The target is the damage-inducible protein DinB from Pseudomonadota.

Target sequence: MQIAHYFTRLARYHAWATHRLLLDLAQLSDEEWHRDLRLFFGSVHRTVNHLLVADTIWYARFAEKPSLRIALDAELHADRAVLCAALAAAVDRWAPWVEAMEATRLDGDLVYTRTDGVAARIPFAPALGHVFNHATHHRGQITAGVTAMGHPGPSLDWASLLQIDTRSPA

Starting binder sequence: MKLTEEERERALRLYARGGLGPNYDPDNPDYPTDDPAFLRFLAYLFSKLTQEDADELYRQAYERKQ

Predicted complex (target, then binder):
Amino acid sequence: MQIAHYFTRLARYHAWATHRLLLDLAQLSDEEWHRDLRLFFGSVHRTVNHLLVADTIWYARFAEKPSLRIALDAELHADRAVLCAALAAAVDRWAPWVEAMEATRLDGDLVYTRTDGVAARIPFAPALGHVFNHATHHRGQITAGVTAMGHPGPSLDWASLLQIDTRSPA
Amino acid sequence: MKLTEEERERALRLYARGGLGPNYDPDNPDYPTDDPAFLRFLAYLFSKLTQEDADELYRQAYERKQ
């Protein structure tokens, strides 16, 4: 499997897992959504905002859009429905972008300006992997919080998606 | 699934356009993420769909891509 195809599958997982998580998060009470679960960003609300912040910043870097000055703990949207819809739309951008990019970029560096104004240069393919790995990390924090509150939480296993994608017709 | 037939077809187009299905257009890869009507429809879907509904929509969008 070419590494570009691997990243396409990972980007699709990223979108699929996020959508599944957001379906469960829509069912939380407002108190549960804001409860301080002592997660790294405190609550589910703040962690979902961080997912959107990180996705937005990294997409701008990879898509060569202007640098963004957004605090990592910013509240981009206070309203849960707006926030979740914005994140769902944001994560859906990656798979088509990965499919359309010049595959030779995977062998080079990602060059960007950090939020503090300092120039950065890092290997492109590992940096792309970081986008998806970072989101998986925080999705795990959120699902742990959801189950700690007494909810079953969604299965976010990539193996489950792989089974769907490779399933033969009945 | 508690969606009307019209709502279901809109949801399938959403899943297909996001790179989850067969109708991805590489020349227009961005969703209209700043369109309030689009975001309202996404919020509506998340209020209506079960996990089973979403799995079925994903499978159908994937089959359209094939």

All structures and binding outcomes described here are computed predictions; none has been measured.

What happens when the starting binder takes Arg17→Tyr in helix 1 and Phe46→Leu in helix 2?

Result: The pair is predicted to improve binding. The starting binder has no reliable placement on DinB, but this candidate does. Leu46 nestles against target Leu22, Leu23 and Cys84, while Tyr17 only grazes target Pro96. Leucine may fit that nonpolar patch better than a rigid ring, though the two effects cannot be separated. This candidate becomes the working design.

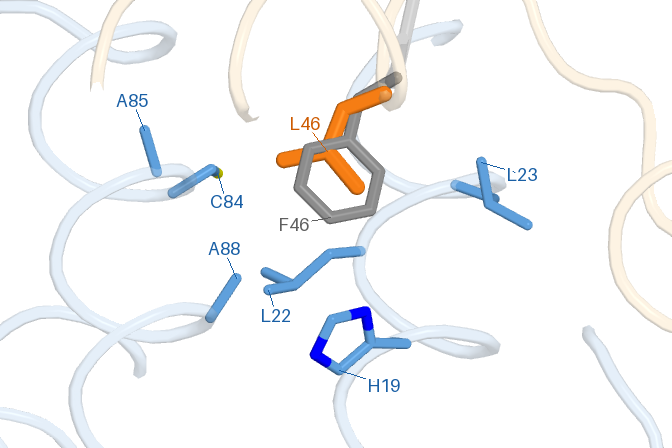
Phe46→Leu beside target Leu22, Leu23 and Cys84, with the old side chain gray, the new one orange and target residues blue. Here and below, any dashes link polar atoms that lie close in one sampled model; the description keeps to bonds found in a majority of the models.

How does the working design respond to the loop substitutions Gly19→Leu and Tyr31→Arg?

Result: Predicted affinity is far lower, and no convincing complex forms. Neither original residue touches the target steadily, so lost contacts do not explain this. The loop may depend on glycine's backbone freedom or on the tyrosine for its shape.

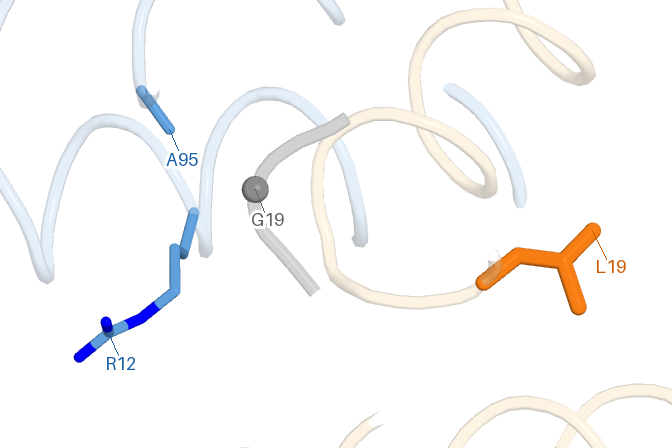
Gly19→Leu laid onto the working design's pose, with target Arg12 and Ala95.

What follows from Tyr15→Phe in helix 1, with Gln51→Ile and Asp55→Arg in helix 3?

Result: These are predicted to impair binding severely, leaving the binder's position uncertain. Binder Tyr15 only brushes target His19, but Gln51 hydrogen-bonds to target Arg20 and Asp24, and Asp55 forms a salt bridge with that same arginine. Isoleucine's side chain cannot hydrogen-bond, and Arg55 would probably turn attraction into repulsion.

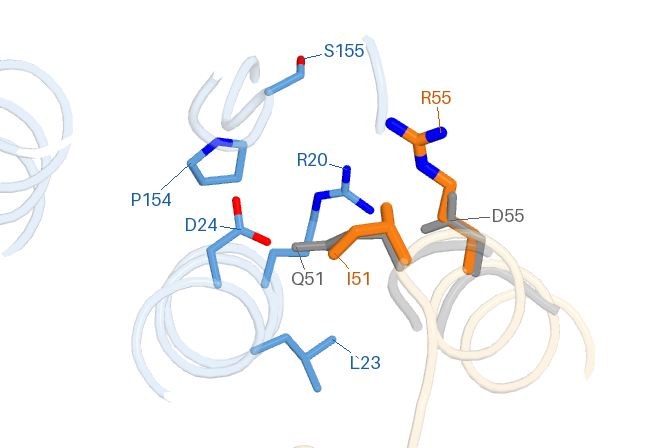
Gln51→Ile and Asp55→Arg laid onto the working design's pose, with target Arg20, Leu23 and Asp24.

How does a candidate fare with Tyr17→Met in helix 1, Asn23→Phe in a loop and Tyr62→Phe in helix 3?

Result: Its predicted affinity is lower. Met17 gives up a faint contact with target Pro96, and binder position 23 stays out of the interface. Tyr62 rests against target Asp165, which Phe62 hardly reaches. Either weakened contact could contribute.

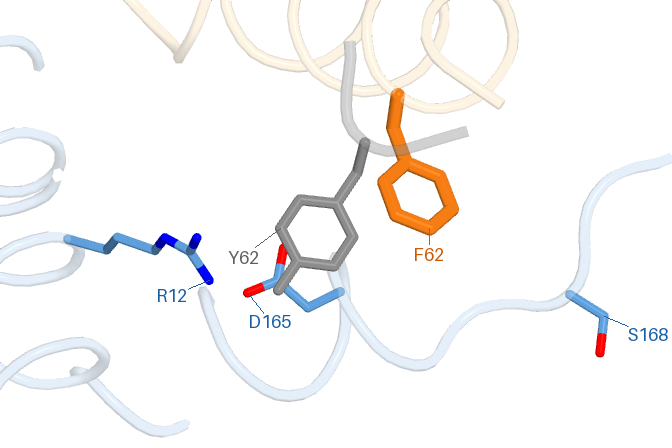
Tyr62→Phe with target Arg12, Asp165 and Ser168.

What if each helix takes one substitution: Leu14→Val, Leu42→Phe and Tyr62→Gln?

Result: Predicted affinity is much lower, with no dependable binding arrangement. In the working design, Leu14 skims target Asp92, Leu42 covers target Ala85, Ala88 and Ala89, and Tyr62 meets target Asp165. Changed shapes could disturb this packing, but no single substitution can be blamed.

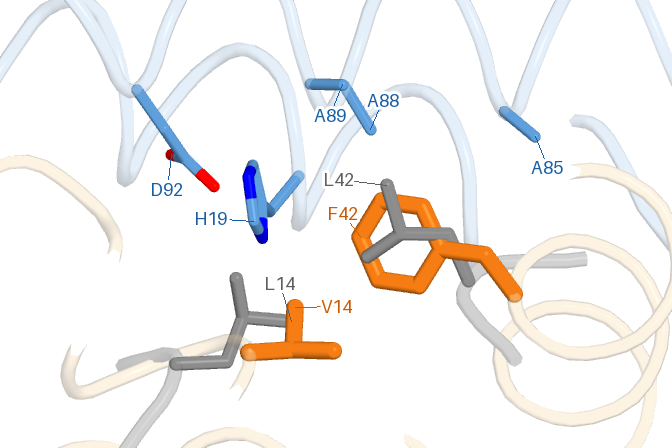
Leu42→Phe and Leu14→Val with target Ala85, Ala88, Ala89 and Asp92.

What is the effect of Thr33→Pro in a loop, Leu42→Tyr in helix 2 and Ala54→Tyr in helix 3?

Result: Together they are predicted to improve binding greatly, and all three enter the working design. Tyr42 keeps leucine's contacts with target Ala85, Ala88 and Ala89, reaches target His19, and hydrogen-bonds to target Asp92. Where Ala54 scarcely met target Leu23, Tyr54 lies against it and against target Trp16 and His19. Both rings appear to fill space that the smaller side chains left open. Pro33 loses threonine's contacts with target Ala89 and Arg93.

The binder also shifts. Its Tyr15 settles on target His19, its Leu20 reaches target Trp97, and its Asp55 hydrogen-bonds to target Trp16. In exchange, binder Asp30, Leu46 and Gln51 lose their links to target Lys65, Leu22 and Asp24, respectively.

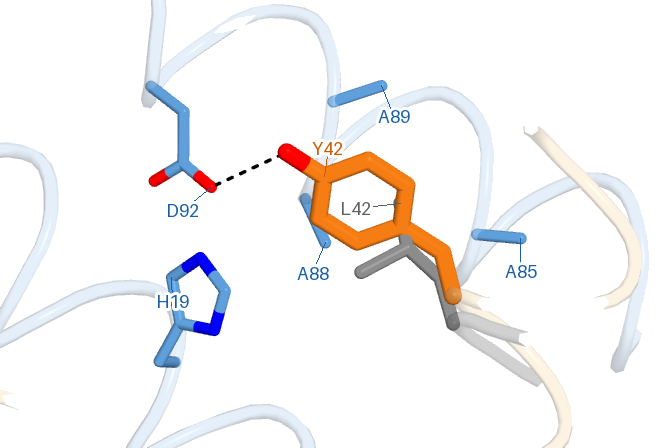
Leu42→Tyr with target His19, Ala85, Ala88, Ala89 and Asp92.

Where do Asn23→Asp in a loop and Tyr62→Leu in helix 3 leave the binder?

Result: Predicted affinity is essentially unchanged, and neither substitution is kept. Binder position 23 still has no lasting partner. Leu62 takes over tyrosine's packing against target Arg12, although binder Tyr58 loses its own contact there. A ring therefore seems optional at position 62.

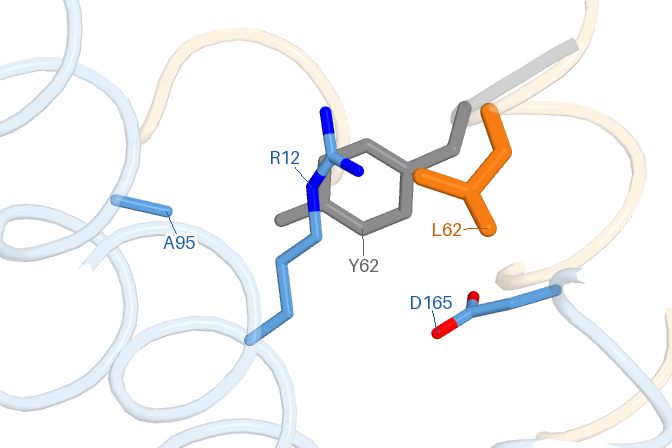
Tyr62→Leu with target Arg12, Ala95 and Asp165.

What comes of Phe38→Val and Ala43→Thr in helix 2, plus Asp55→Lys in helix 3?

Result: The set is predicted to impair binding sharply, and the candidate cannot be placed reliably. Binder Asp55 pairs with target Arg20 and hydrogen-bonds to target Trp16; lysine would likely repel the arginine. Shrinking Phe38, which rests on target Ala89, or enlarging Ala43, near target Ala81 and Ala85, may add to the loss.

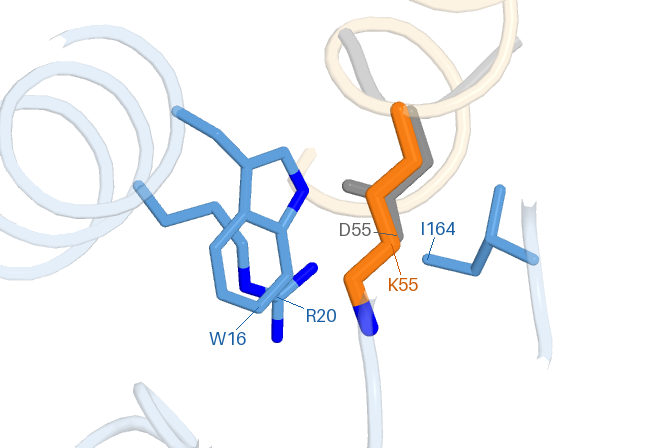
Asp55→Lys laid onto the working design's pose, with target Trp16 and Arg20.

How do Leu20→Tyr in a loop and Tyr54→Phe and Tyr62→Met in helix 3 affect the prediction?

Result: Predicted affinity is far lower. Leu20 contacts target Arg93, Pro96 and Trp97, whereas Tyr20 trades the proline and tryptophan for target Ala89. Met62 leaves target Arg12 and only grazes target Asp165. Phe54 keeps tyrosine's partners and adds target Arg20, so the other substitutions look the likelier causes. New packing of binder Tyr24 on target Pro96 and binder Leu46 on target Leu22 does not compensate.

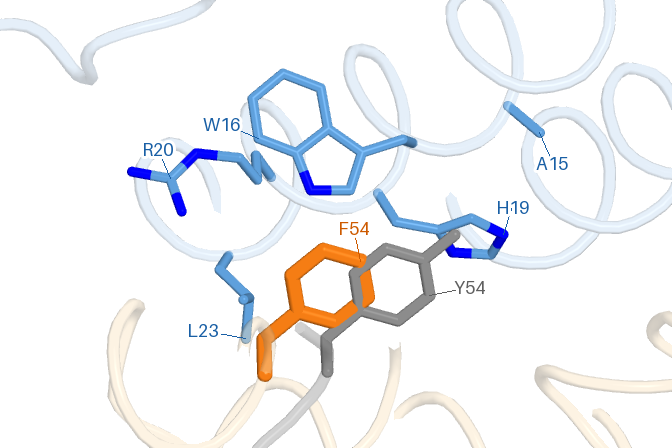
Tyr54→Phe with target Trp16, His19, Arg20 and Leu23.

What do Tyr42→Ser in helix 2 and Thr50→Val in the following loop do?

Result: They are predicted to impair binding heavily, and no clear pose emerges. Serine keeps a hydroxyl but is probably too short to cover the target's alanines and reach its His19 and Asp92 as Tyr42 does. Binder Thr50 only skims target Leu23, though its replacement may also matter.

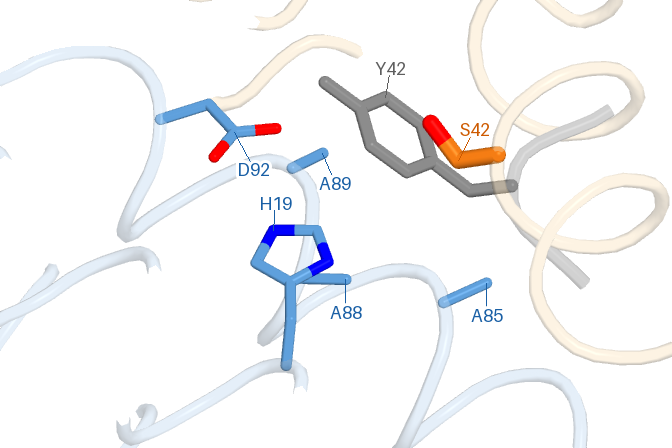
Tyr42→Ser with target His19, Ala85, Ala88, Ala89 and Asp92.

Suppose Leu39→Val in helix 2 joins Asp55→Tyr and Tyr58→Trp in helix 3: what is predicted?

Result: The candidate has much lower predicted affinity and sits differently. Tyr55 exchanges aspartate's bonds to target Trp16 and Arg20 for packing on target Ile164 and a hydrogen bond to target Arg167. Trp58 retains target Trp16 and Leu161 but loses Arg12. Val39 presses on target Ala81, Val82 and Ala85, whereas leucine made only light contacts. Binder Tyr42 switches its hydrogen bond from target Asp92 to His19. The new contacts seem worth less than those they displace.

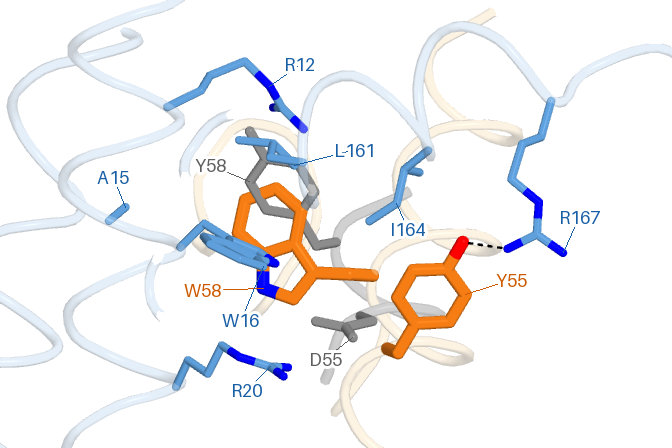
Tyr58→Trp and Asp55→Tyr with target Arg12, Trp16, Arg20, Leu161, Ile164 and Arg167.

What happens when Tyr42→Leu and Tyr54→Ala restore two starting residues while Pro33 stays?

Result: Predicted affinity drops steeply. Leu42 covers only the target's alanines, and Ala54 hardly reaches target Leu23. The binder shifts, regaining its earlier links to target Leu22 and Asp24 but losing those from its Leu20, Asp55 and Tyr58 to target Trp97, Trp16 and Arg12, respectively. This points to the tyrosine pair, rather than Pro33 alone, as the source of the earlier gain, without showing each tyrosine's share.

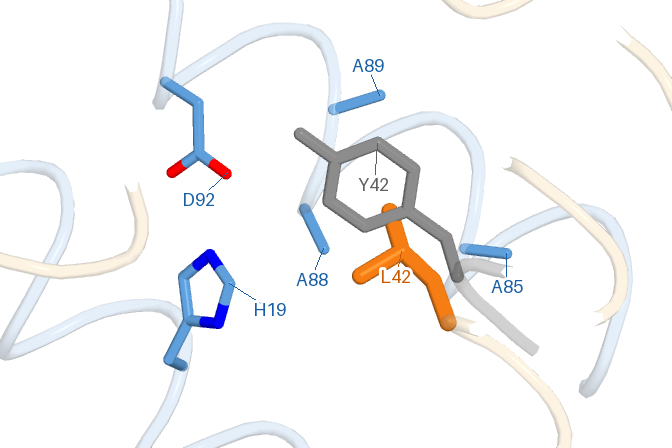
Tyr42→Leu with target His19, Ala85, Ala88, Ala89 and Asp92.

How does the binder fare with Tyr15→Phe in helix 1, Leu20→Ile in a loop and Tyr58→Ser in helix 3?

Result: This combination is predicted to impair binding greatly. Phe15 loses target His19, and Ser58 makes none of tyrosine's contacts with target Arg12, Trp16 and Leu161. Ile20 leaves the patch around target Trp97 and merely brushes target His19, Ala88 and Asp92. In the altered pose, target Asp92 hydrogen-bonds to the backbone of binder Gly21 instead of to Tyr42. Lost packing across the interface is the likely cause.

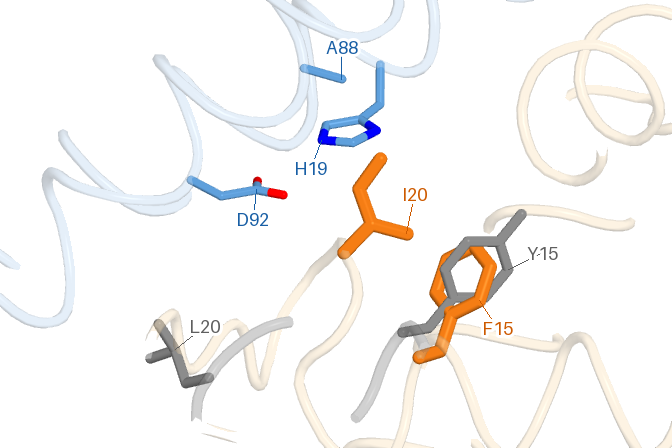
Leu20→Ile and Tyr15→Phe with target His19, Ala88 and Asp92, the old binder laid onto the new pose.

What about Tyr15→Phe in helix 1 with Asn23→Asp in a loop and Tyr54→Ile in helix 3?

Result: Predicted affinity is far lower. Here Phe15 keeps target His19, and binder position 23 remains uninvolved. Ile54 touches target His19, Arg20 and Leu23 but misses Trp16, and binder Tyr58 loses target Leu161, although Tyr62 gains target Asp165. A short, branched side chain may be unable to span the surface that the ring covers.

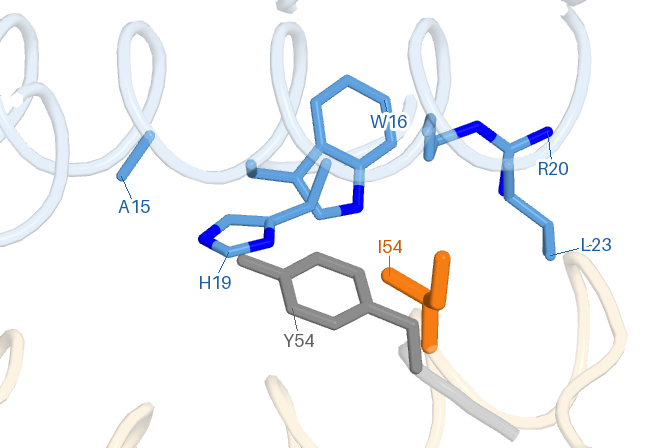
Tyr54→Ile with target Trp16, His19, Arg20 and Leu23.

What is the outcome of Glu56→Asp and Arg59→Pro, both in helix 3?

Result: The pair is predicted to impair binding severely. Local contacts do not explain it: before and after, position 56 has no steady partner and position 59 just grazes target Ile164. Proline breaks helical hydrogen bonding, and aspartate favors helices less than glutamate does. A distorted helix might be why binder Gln51 loses target Leu23 and binder Leu20 loses target Trp97.

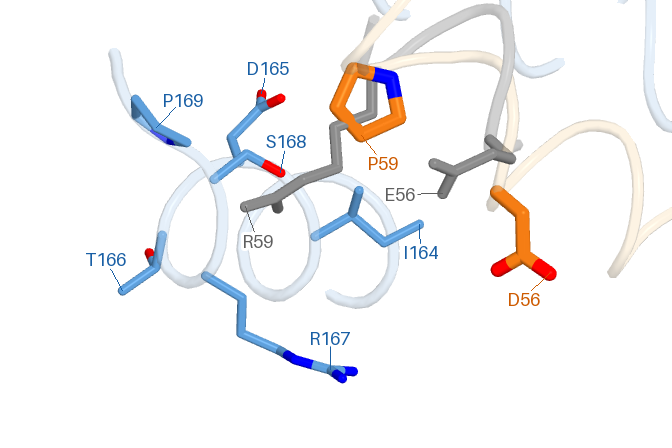
Arg59→Pro and Glu56→Asp with the target stretch from Ile164 to Pro169.

How do the loop substitutions Asn23→Ile and Thr50→Trp play out alongside Tyr58→Asp in helix 3?

Result: Predicted affinity is much lower, and the binder finds no settled position. Asp58 puts a small, charged group where a ring lay against target Arg12, Trp16 and Leu161, probably forfeiting that packing. Trp50 could also crowd target Leu23, which threonine lightly touches. Binder Asn23 has no steady contact to lose.

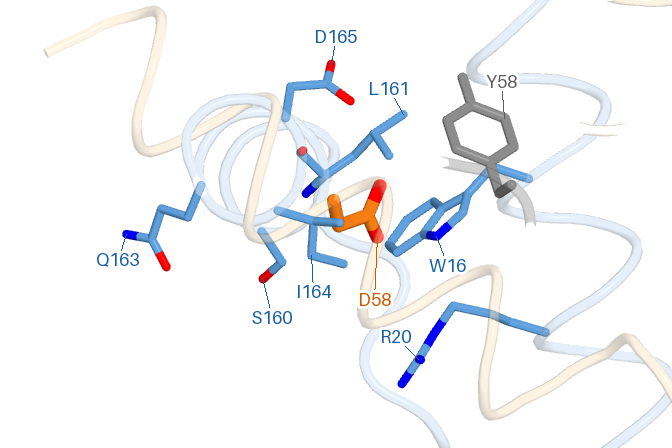
Tyr58→Asp laid onto the working design's pose, with target Trp16, Leu161 and Ile164.

What if helix 2 takes Leu39→Ile, Tyr42→Val and Leu46→Phe?

Result: A large fall in predicted affinity follows, with no trustworthy placement. Valine lacks both Tyr42's broad ring and the hydroxyl that bonds to target Asp92. Phe46 restores the starting residue where leucine fits against target Leu23 and Cys84. Both are plausible causes, while Leu39 only brushes target Ala85, Ala86 and Ala89.

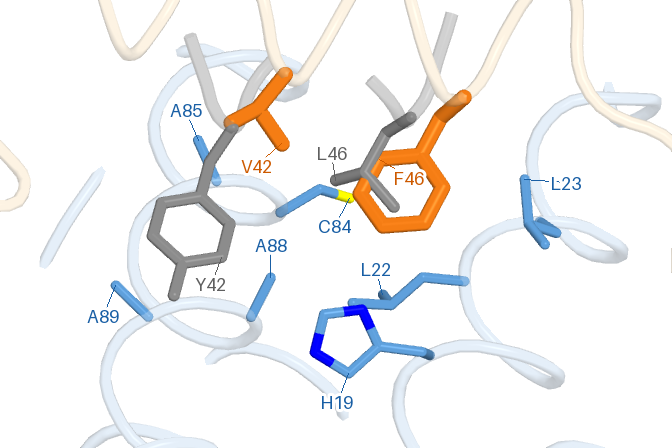
Leu46→Phe and Tyr42→Val with target His19, Leu23, Cys84, Ala85 and Ala88.

How does a candidate with Tyr15→Arg in helix 1 and Thr50→Ile in a loop compare?

Result: Its predicted affinity is far lower. Arg15 swaps packing on target His19 for a salt bridge with target Asp92, while Ile50, like threonine, only skims target Leu23. The binder moves, and although its Gln51 gains a hydrogen bond to target Arg20, its Leu20, Tyr42 and Gln51 lose packing on target Trp97, Asp92 and Leu23, respectively. The salt bridge may draw the binder out of a better fit.

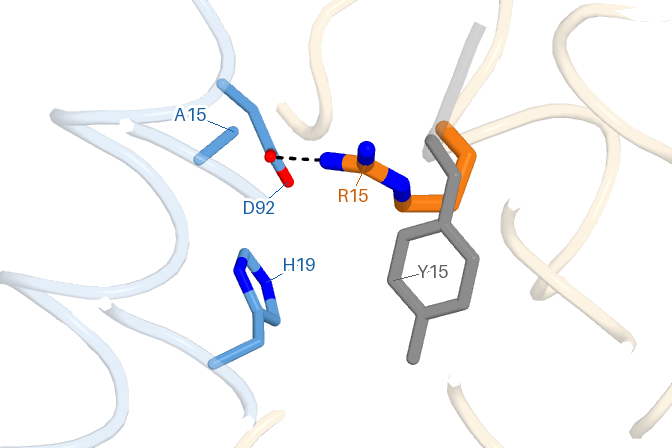
Tyr15→Arg with target Ala15, His19 and Asp92.

What do Tyr17→Arg in helix 1 and Tyr42→Arg in helix 2 bring?

Result: They are predicted to impair binding greatly. Arg17 loses faint contacts with target Asp92 and Pro96. Arg42 forms a salt bridge with target Asp92 but gives up target His19 and Ala88. As the pose changes, binder Gly21 and Tyr24 engage target Asp92, while Tyr15 leaves target His19 and Leu20 leaves target Pro96 and Trp97. Charge pairing again seems a poor trade for packing.

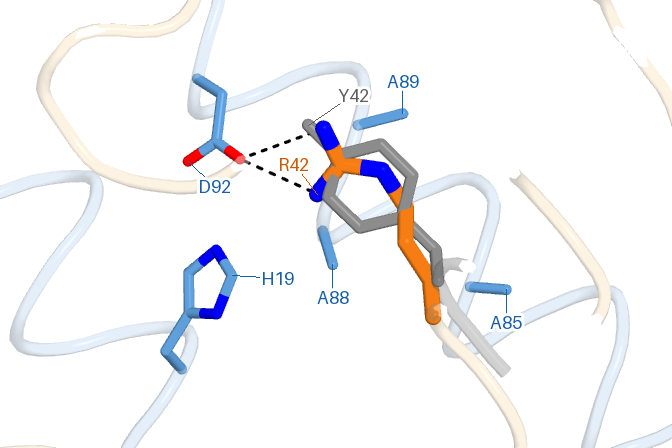
Tyr42→Arg with target His19, Ala85, Ala88, Ala89 and Asp92.

The best design overall carries Arg17→Tyr, Thr33→Pro, Leu42→Tyr, Phe46→Leu and Ala54→Tyr. Its interface is confidently modelled, and its predicted affinity is far higher than the starting binder's.

Final sequence: MKLTEEERERALRLYAYGGLGPNYDPDNPDYPPDDPAFLRFYAYLLSKLTQEDYDELYRQAYERKQ

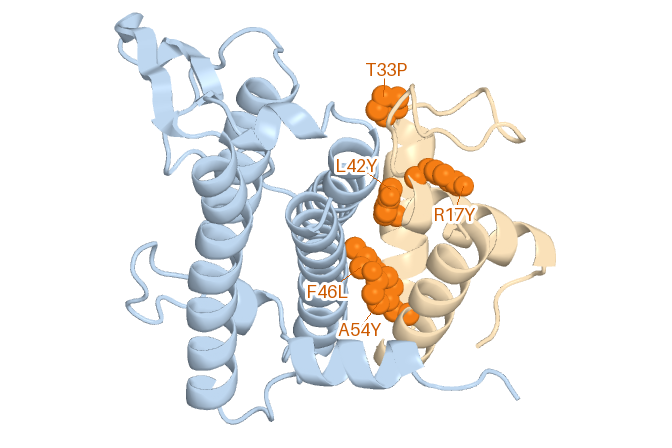
The whole final complex, with the target pale blue, the binder pale orange and side chains that differ from the start as orange spheres.

For this face of DinB, the predictions favor tyrosines at binder positions 42 and 54. The first covers target Ala85, Ala88 and Ala89 and hydrogen-bonds to Asp92, the second spans target Trp16 and Leu23, and both meet target His19. Around them, the favored binder has Leu46 against target Leu23 and Cys84, Leu20 against target Arg93, Pro96 and Trp97, and Tyr58 against target Arg12, Trp16 and Leu161. Binder Tyr15 and Phe38 add aromatic packing on target His19 and Ala89. Target Arg20 is best served by polar partners, a hydrogen-bonding Gln51 and a negatively charged Asp55.

The predictions disfavor losing the rings at binder positions 42, 54 and 58, placing a positive charge at 55, putting a ring at 20 or 46, introducing proline into helix 3, or gaining a salt bridge to target Asp92 at the cost of packing. Aspartate at 23 and leucine at 62 appear tolerated. Because every candidate combines substitutions, these preferences for individual positions remain inferences.